# Designing a minibinder against FlgN

The target is the FlgN protein from Nesterenkonia, or possibly one domain of it.

Target sequence: MSANALSTRLWRERELLDLLQFKLEEQQLLLLSGKSQWIDHATREIESVVDKLQGASLSRAVESAHLASSLGLAGDVTLTQLAAAVEDPAWREVLEQHLRALRDSASTITALRDTNSSYLRAAQRAAQESLAALDPAGSASSTDTGPRLIDTDL

Starting binder: DSSYSSSFFSILLSIFFQYKNYETNDDLEPLEEIISDLERLARRADKSGGGKGENPEVFRVLLDVLRFLRRKLRIMIIFIKIRKILPRIFKL

This is the structural model for those sequences.
């Protein structure tokens, strides 16, 4: 029965989302502590999880289309619509539990991403100050911060 | 005697101002191009051994800023990828 195959794929997606949440929390702590060496390592680990999550999402889409077809639905129905159409009450409850967990993870990951972005903006201001300090006379005379294009002769 | 510090400084300033325009943009190509430019610049700096005859403190600060910008841009690319993948959870 394709509901079991779909549930297996959803568990894999949930595992990867939990791992992504953990890695983003690690990134947050590293950004706050300024441990540059470990920030680069943590970034590579997050990228690896995102790559695996993209593959897992595609595999789940295939199983969603299989289940939808077996129920006489269009292949592009949402997971919410699919859960509502499943006749077996036990499998419907399983799918609804997956859907709730996916929504919670997405909300948490979005919040972590936004918080970590704000820490990066703060760190950027510090980098700008360091760069400006290298040319105090030029920095004072070039306080006009108008935009300029990258020179292609670079 | 080469003016690596002056060229390095100018390149970082250009990237710093240009890249501000991409913080809310979901287009990965300009960010990847900027990262490629930063990586090329870092390799030139490594080959020069820190620019013999250059002020070591100035060069150290320039390298620190370069490493920060590269790190931030890579993180921004990942955040764009995360933002793109999350809506797919509910469409399929």
């Amino acid at each position: 029965m394709s509901a079991n195959a779909l549930s297996t794929r959803l568990w894999r997606e949930r595992e990867l989302l939990d791992l992504l949440q953990f890695k983003l929390e690690e990134q947050q702590l590293l950004l706050l502590s300024g441990k540059s060496q470990w920030i680069d390592h943590a970034t590579r680990e997050i990228e690896s999880v995102v790559d695996k999550l993209q593959g897992a999402s595609l595999s789940r889409a295939v199983e969603s289309a299989h289940l939808a077809s077996s129920l006489g639905l269009a292949g592009d129905v949402t997971l919410t619509q699919l859960a509502a159409a499943v006749e077996d009450p036990a499998w419907r409850e399983v799918l609804e539990q997956h859907l709730r967990a996916l929504r919670d993870s997405a909300s948490t990951i979005t919040a972590l991403r936004d918080t970590n972005s704000s820490y990066l903006r703060a760190a950027q201001r510090a980098a700008q100050e360091s760069l400006a300090a290298l040319d105090p006379a030029g920095s004072a005379s070039s306080t006009d911060t108008g935009p300029r294009l990258i020179d292609t002769d670079l | 005697d080469s003016s690596y510090s002056s060229s390095f400084f100018s390149i970082l300033l250009s990237i710093f101002f240009q890249y501000k325009n991409y913080e809310t943009n979901d287009d990965l190509e300009p960010l990847e191009e900027i990262i490629s430019d930063l990586e090329r610049l870092a390799r030139r700096a490594d080959k020069s051994g820190g620019g013999k005859g250059e002020n070591p403190e100035v060069f150290r600060v320039l390298l620190d800023v370069l490493r920060f910008l590269r790190r931030k841009l890579r993180i921004m690319i990942i955040f764009i990828k995360i933002r793109k993948i999350l809506p797919r959870i509910f469409k399929l």

All structures and binding outcomes here are computational predictions, and none has been measured.

## 1. I78L and F90L

Q: What do leucines at binder positions 78 and 90 in helix 3 do?

A: With I78L and F90L, predicted binding is about unchanged. Leu78 meets the target's Thr43, Ile46 and Glu47 just as isoleucine does, while Leu90 keeps target Arg103 and adds Ala106. The starting design remains the parent, on which the next step builds.

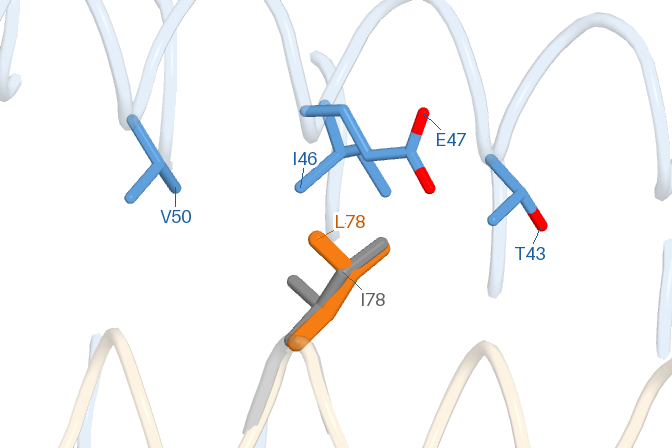
I78L, with the old side chain gray, the new one orange, and target Thr43, Ile46, Glu47 and Val50 blue. Each close-up shows one of several predicted models, with close polar atoms joined by dashes; the text goes by what most predictions agree on, which may be fewer bonds.

## 2. L13R and K20Q

Q: How does helix 1 respond to L13R and K20Q?

A: Predicted binding is improved, and this design becomes the parent. Binder Leu13 rests against target Leu131, whereas Arg13 forms a salt bridge with target Asp135. Position 20 has no lasting target contact before or after. The new charge pair is the likelier cause, though neither change is tested alone.

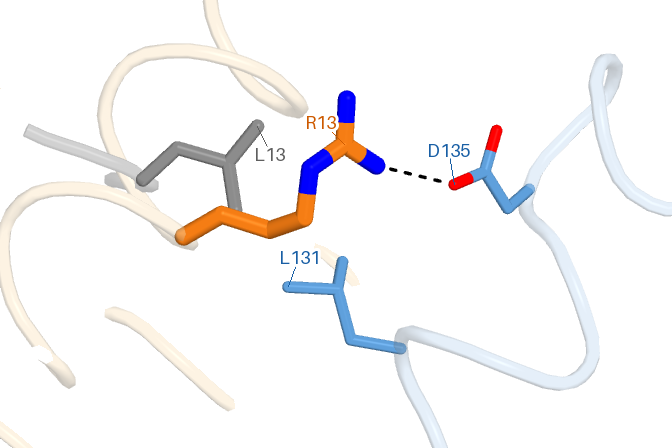
L13R beside target Leu131 and Asp135.

## 3. F79E

Q: What happens when F79E swaps an aromatic ring for an acid?

A: The change is computed to be favorable and joins the parent. Binder Phe79 lies against a polar patch of target Gln27, Arg113, Asn116 and Ser117. Glu79 still touches Arg113 and forms a salt bridge with it, suggesting that a complementary charge suits this patch better than hydrophobic bulk.

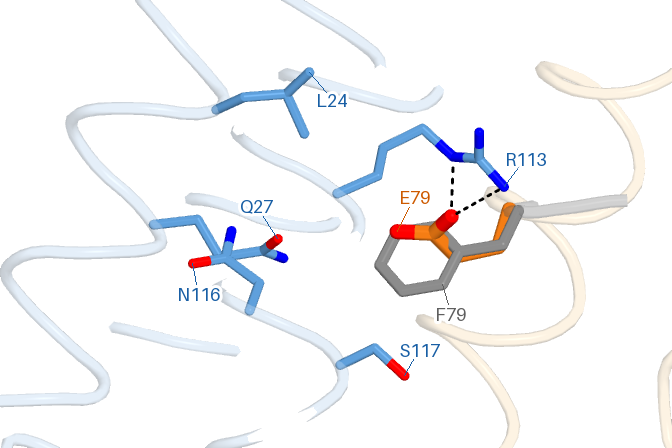
F79E among target Gln27, Arg113, Asn116 and Ser117.

## 4. S3A and R88K

Q: What follows from S3A together with R88K?

A: Predicted binding is greatly reduced. Binder position 3, in a loop, has no stable target contact either way. The backbone of Arg88 hydrogen-bonds to target Arg60, while Lys88 only grazes target Ser57, and the binder shifts. These contacts do not explain so large a loss.

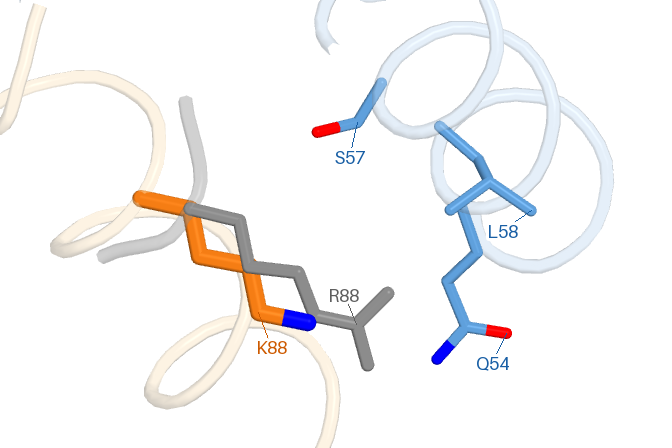
R88K near target Gln54, Ser57 and Leu58.

## 5. K81R

Q: Does K81R, one positive side chain for another, matter?

A: Predicted binding is essentially unchanged, so the parent keeps Lys81. Both residues form salt bridges with target Glu47 and Asp51. Arginine also touches target Val50 and hydrogen-bonds to Gln54, without a net benefit.

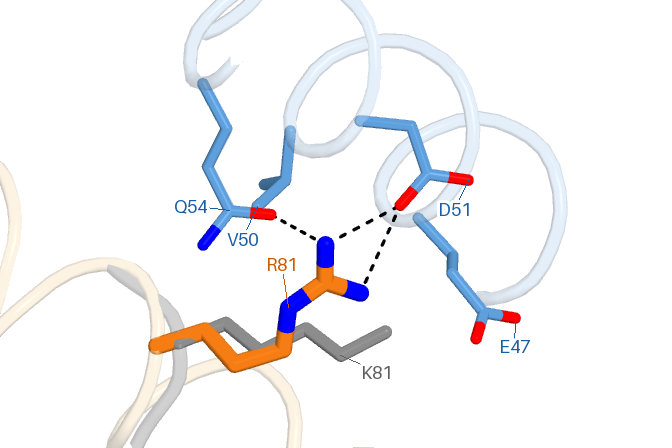
K81R with target Glu47, Val50, Asp51 and Gln54.

## 6. K81R and L92D

Q: What if K81R comes with L92D at the binder's C terminus?

A: The pair is level with the parent by the score and is not kept. Arg81 retains the bridge to target Asp51 but not Glu47. Leu92 nestles against target Leu99, Leu102 and Arg103, its backbone hydrogen-bonded to Thr78 and Thr80. Asp92 merely brushes those threonines, so the terminal contacts seem dispensable.

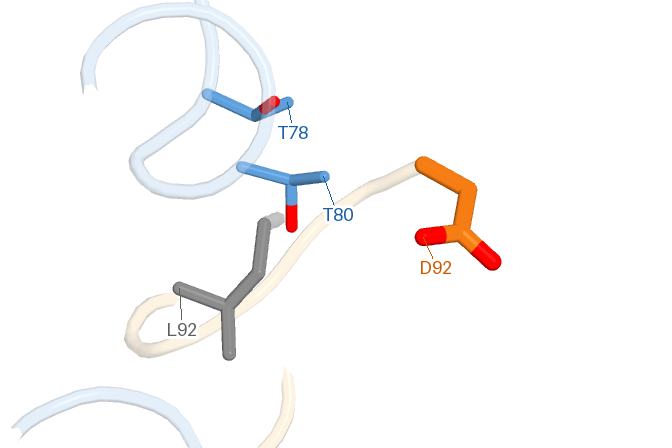
L92D near target Thr78 and Thr80, with the old binder laid onto the new pose.

## 7. V65A and L92D

Q: How does L92D fare alongside V65A?

A: This design is far inferior by the score. Binder Val65 skims target Ala127, while Ala65 meets Leu131 in a shifted pose. Asp92 has no lasting partner, and binder Phe9 and Leu12 lose target Leu131. Shrinking position 65 may disturb how the binder's helices sit together.

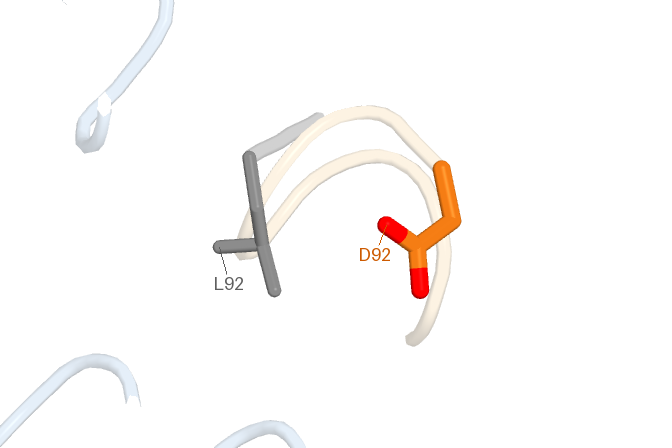
L92D with the old binder laid onto the new pose and no target residue close enough to draw.

## 8. L92D

Q: What does L92D do alone?

A: It leaves predicted binding about unchanged, and the parent stays. Asp92 trades leucine's packing and backbone hydrogen bonds for a salt bridge with target Arg103. The loss in step 7 therefore points to V65A, alone or in combination with L92D.

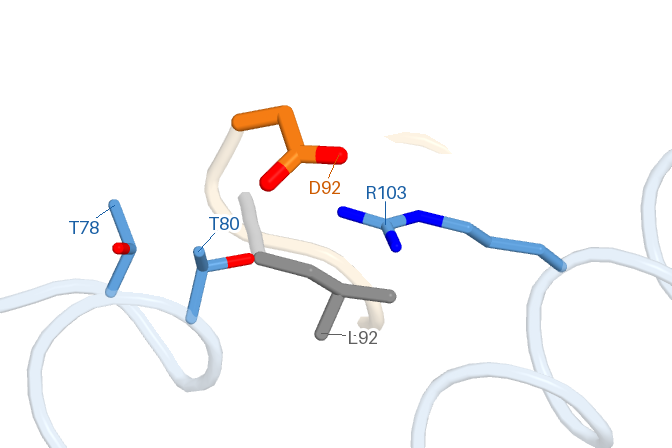
L92D with target Thr78, Thr80 and Arg103, the old binder overlaid on the new pose.

## 9. R13W and R88K

Q: What comes of replacing two arginines through R13W and R88K?

A: The pair is computed to be strongly unfavorable. Trp13 covers target Gln128, Leu131 and Ala132, but offers Asp135 a hydrogen bond in place of the salt bridge. Lys88 loses target Arg60, and the pose moves. Either change could be responsible, especially as R88K also figures in step 4.

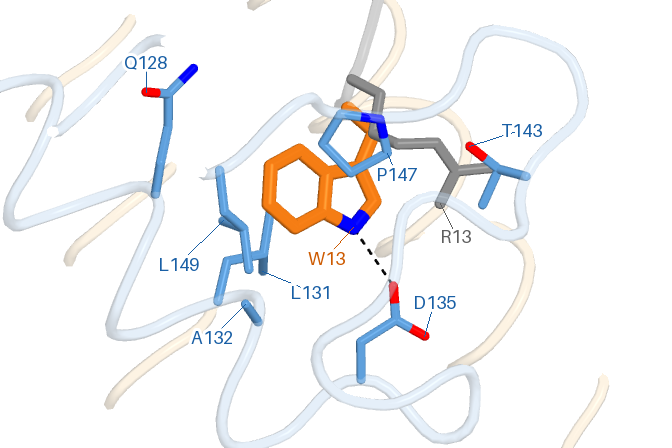
R13W beside target Gln128, Leu131, Ala132 and Asp135.

## 10. F9E and L62A

Q: How do F9E and L62A affect the design?

A: Predicted binding is sharply reduced. Binder Phe9 spans target Leu131, Leu134 and Asp135, and binder Leu62 also meets Leu134. Glu9 keeps only Leu134, Ala62 loses contact, and the shifted binder gives up its Arg13 salt bridge. Lost hydrophobic cover and an acid near Asp135 may both contribute.

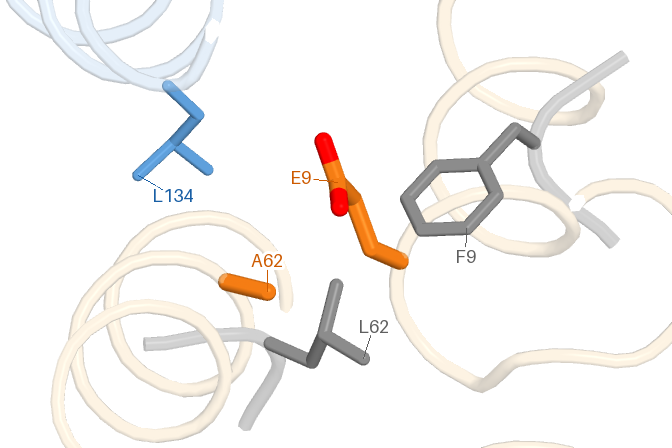
F9E and L62A around target Leu134, the old binder overlaid on the new pose.

## 11. R71E and I78R

Q: What happens when R71E and I78R rearrange charge along helix 3?

A: The result is far inferior to the parent by the score. Glu71 keeps target Ile39 but loses Ser36. Arg78 retains isoleucine's partners and adds a hydrogen bond to target Gln27, yet the binder moves and its Phe9 leaves both target leucines. Plausible causes are an acid near target Asp40 and a charge against hydrophobic Ile46, which this step cannot separate.

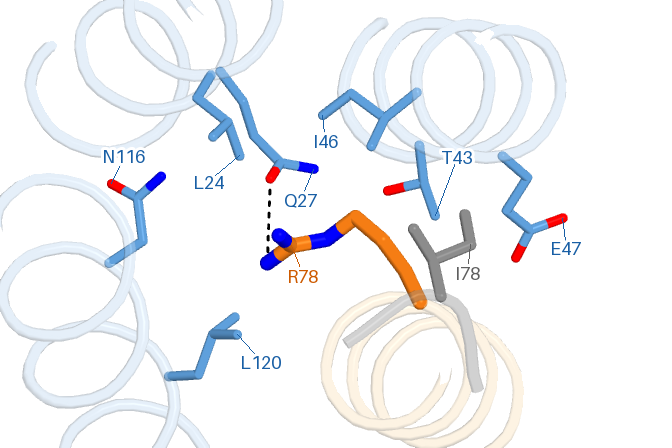
I78R among target Gln27, Thr43, Ile46 and Glu47.

## 12. R88H

Q: What is the effect of R88H?

A: The change is computed to be roughly neutral and is not adopted. His88 only lightly touches target Ser57 and Arg60, without the parent's backbone hydrogen bond. Losing that bond is thus unlikely to explain steps 4 and 9 by itself.

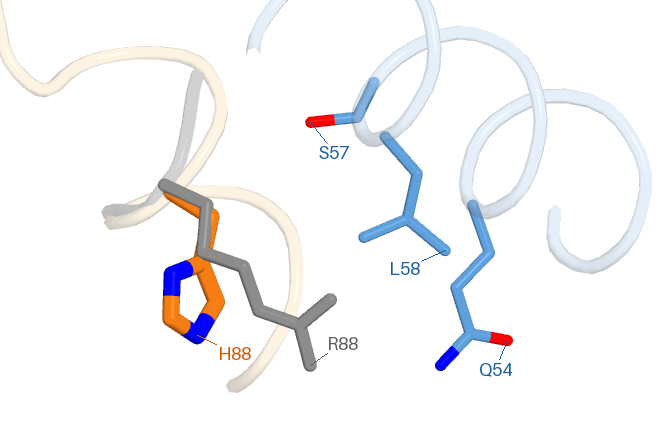
R88H near target Gln54, Ser57 and Leu58.

## 13. F9Y

Q: Does the hydroxyl added by F9Y make a difference?

A: Predicted binding is greatly reduced. Tyr9 holds on to target Leu131 but loses phenylalanine's contacts with Leu134 and Asp135. In keeping with step 10, this site appears to favor a fully nonpolar side chain.

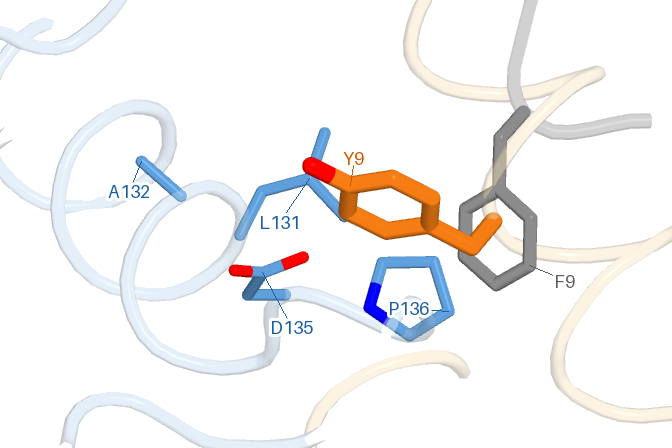
F9Y with target Leu131, Ala132, Asp135 and Pro136, the old binder overlaid on the new pose.

## 14. L92N

Q: How does the terminus take a neutral amide, L92N?

A: By the score it is about equal to the parent, which stays. Asn92 leaves leucine's site, touching target Ala61 and hydrogen-bonding with Arg60, Ser64 and Gly75. The salt bridges from binder Glu79 to target Arg113 and Lys81 to Asp51 disappear, perhaps offset by these new contacts.

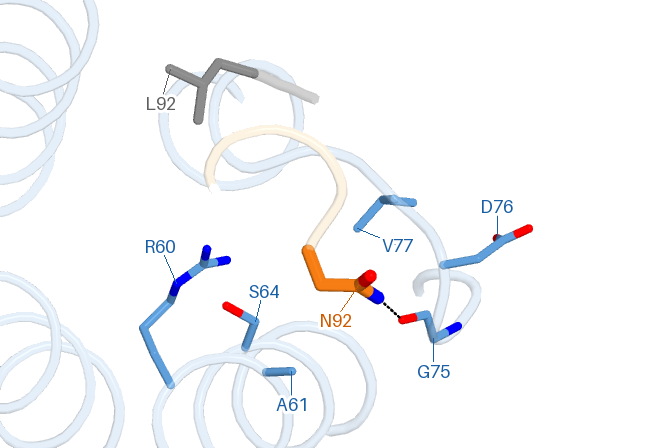
L92N with target Arg60, Ala61, Ser64 and Gly75, the old binder overlaid on the new pose.

## 15. E79T

Q: What does the smaller, uncharged side chain of E79T do?

A: Predicted binding is reduced. Thr79 still touches target Arg113 but cannot form a salt bridge. Glutamate is now superior by the score to both phenylalanine and threonine, which supports a role for its charge.

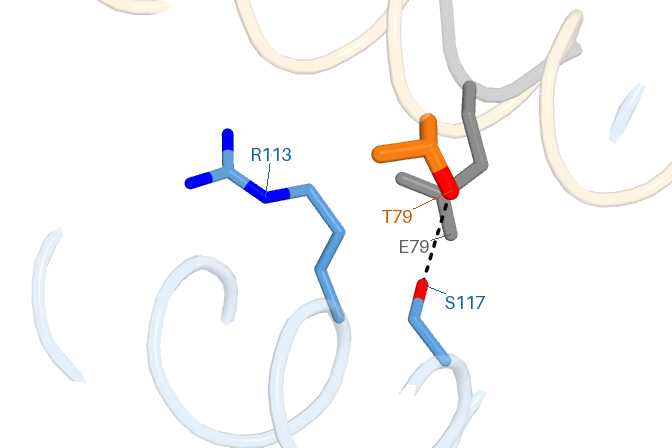
E79T beside target Arg113 and Ser117.

## 16. E57P and L92I

Q: What results from combining E57P with L92I?

A: The combination is computed to be highly unfavorable. Ile92 preserves the backbone hydrogen bonds to target Thr78 and Thr80 and much of leucine's packing. Binder position 57 has no persistent target contact in either form, so local contacts say little about the loss. Proline may distort helix 3 and cause the accompanying shift in pose, but it is not tested alone.

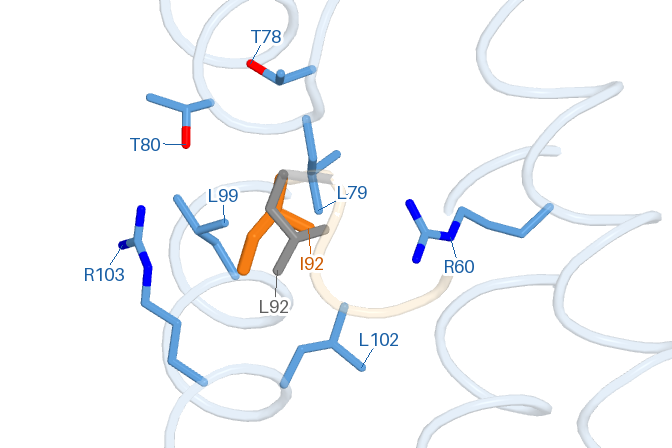
L92I among target Thr78, Leu79, Thr80, Leu99 and Arg103.

## 17. L62E

Q: How does the design respond to L62E?

A: It is far inferior by the score. Binder Leu62 lies against target Leu134, whereas Glu62 finds no stable partner. As the pose shifts, binder Val58 also loses Leu134 and Arg13 loses its salt bridge. A charge probably disrupts this hydrophobic cluster.

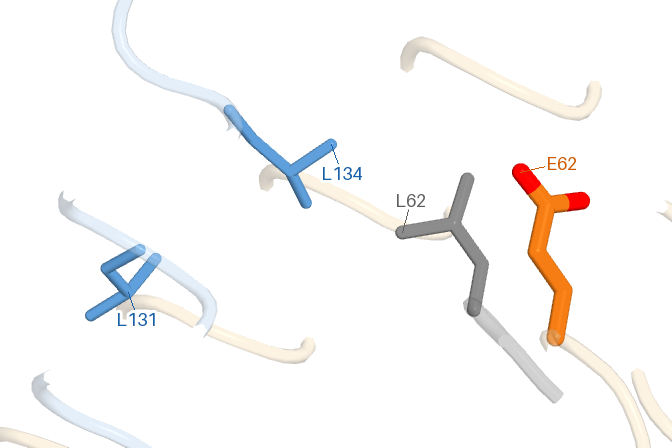
L62E near target Leu131 and Leu134.

## The best design

The best design comes from step 3 and carries L13R, K20Q and F79E. Its predicted binding is greatly improved over the start, and its interface is modelled with confidence.

Final binder: DSSYSSSFFSILRSIFFQYQNYETNDDLEPLEEIISDLERLARRADKSGGGKGENPEVFRVLLDVLRFLRRKLRIMIIEIKIRKILPRIFKL

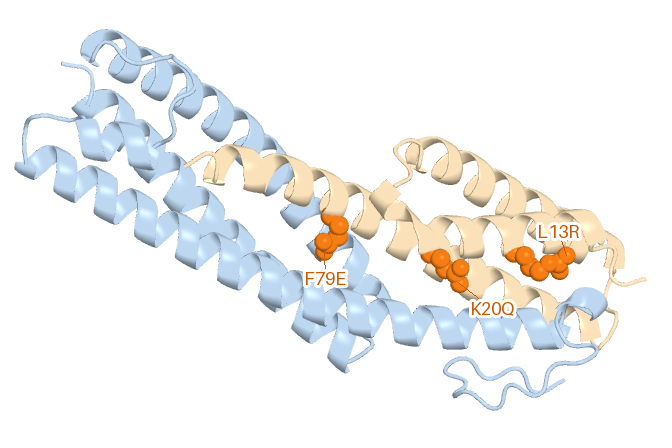
The final complex, with the target pale blue, the binder pale orange and side chains that differ from the start as orange spheres.

## What this target wants

The predictions favor nonpolar cover for target Leu131 and Leu134, supplied by binder Phe9, Leu12, Phe16, Val58, Val61 and Leu62. Phenylalanine at 9 and leucine at 62 have the clearest support. Further along helix 3, hydrophobic Phe68, Ile75, Ile78, Ile82 and Ile89 extend the interface.

They also favor complementary charges: an acid at binder position 79 for target Arg113, probably arginine at 13 for Asp135, and lysine or arginine at 81 for Glu47 and Asp51. The binder tolerates leucines at 78 and 90 together, histidine at 88, and aspartate or asparagine at 92.

The predictions argue against tyrosine at 9, glutamate at 62 and removing the acid at 79. V65A, R88K, E57P, F9E with L62A, and R71E with I78R also merit caution, although the evidence for them comes only from paired changes.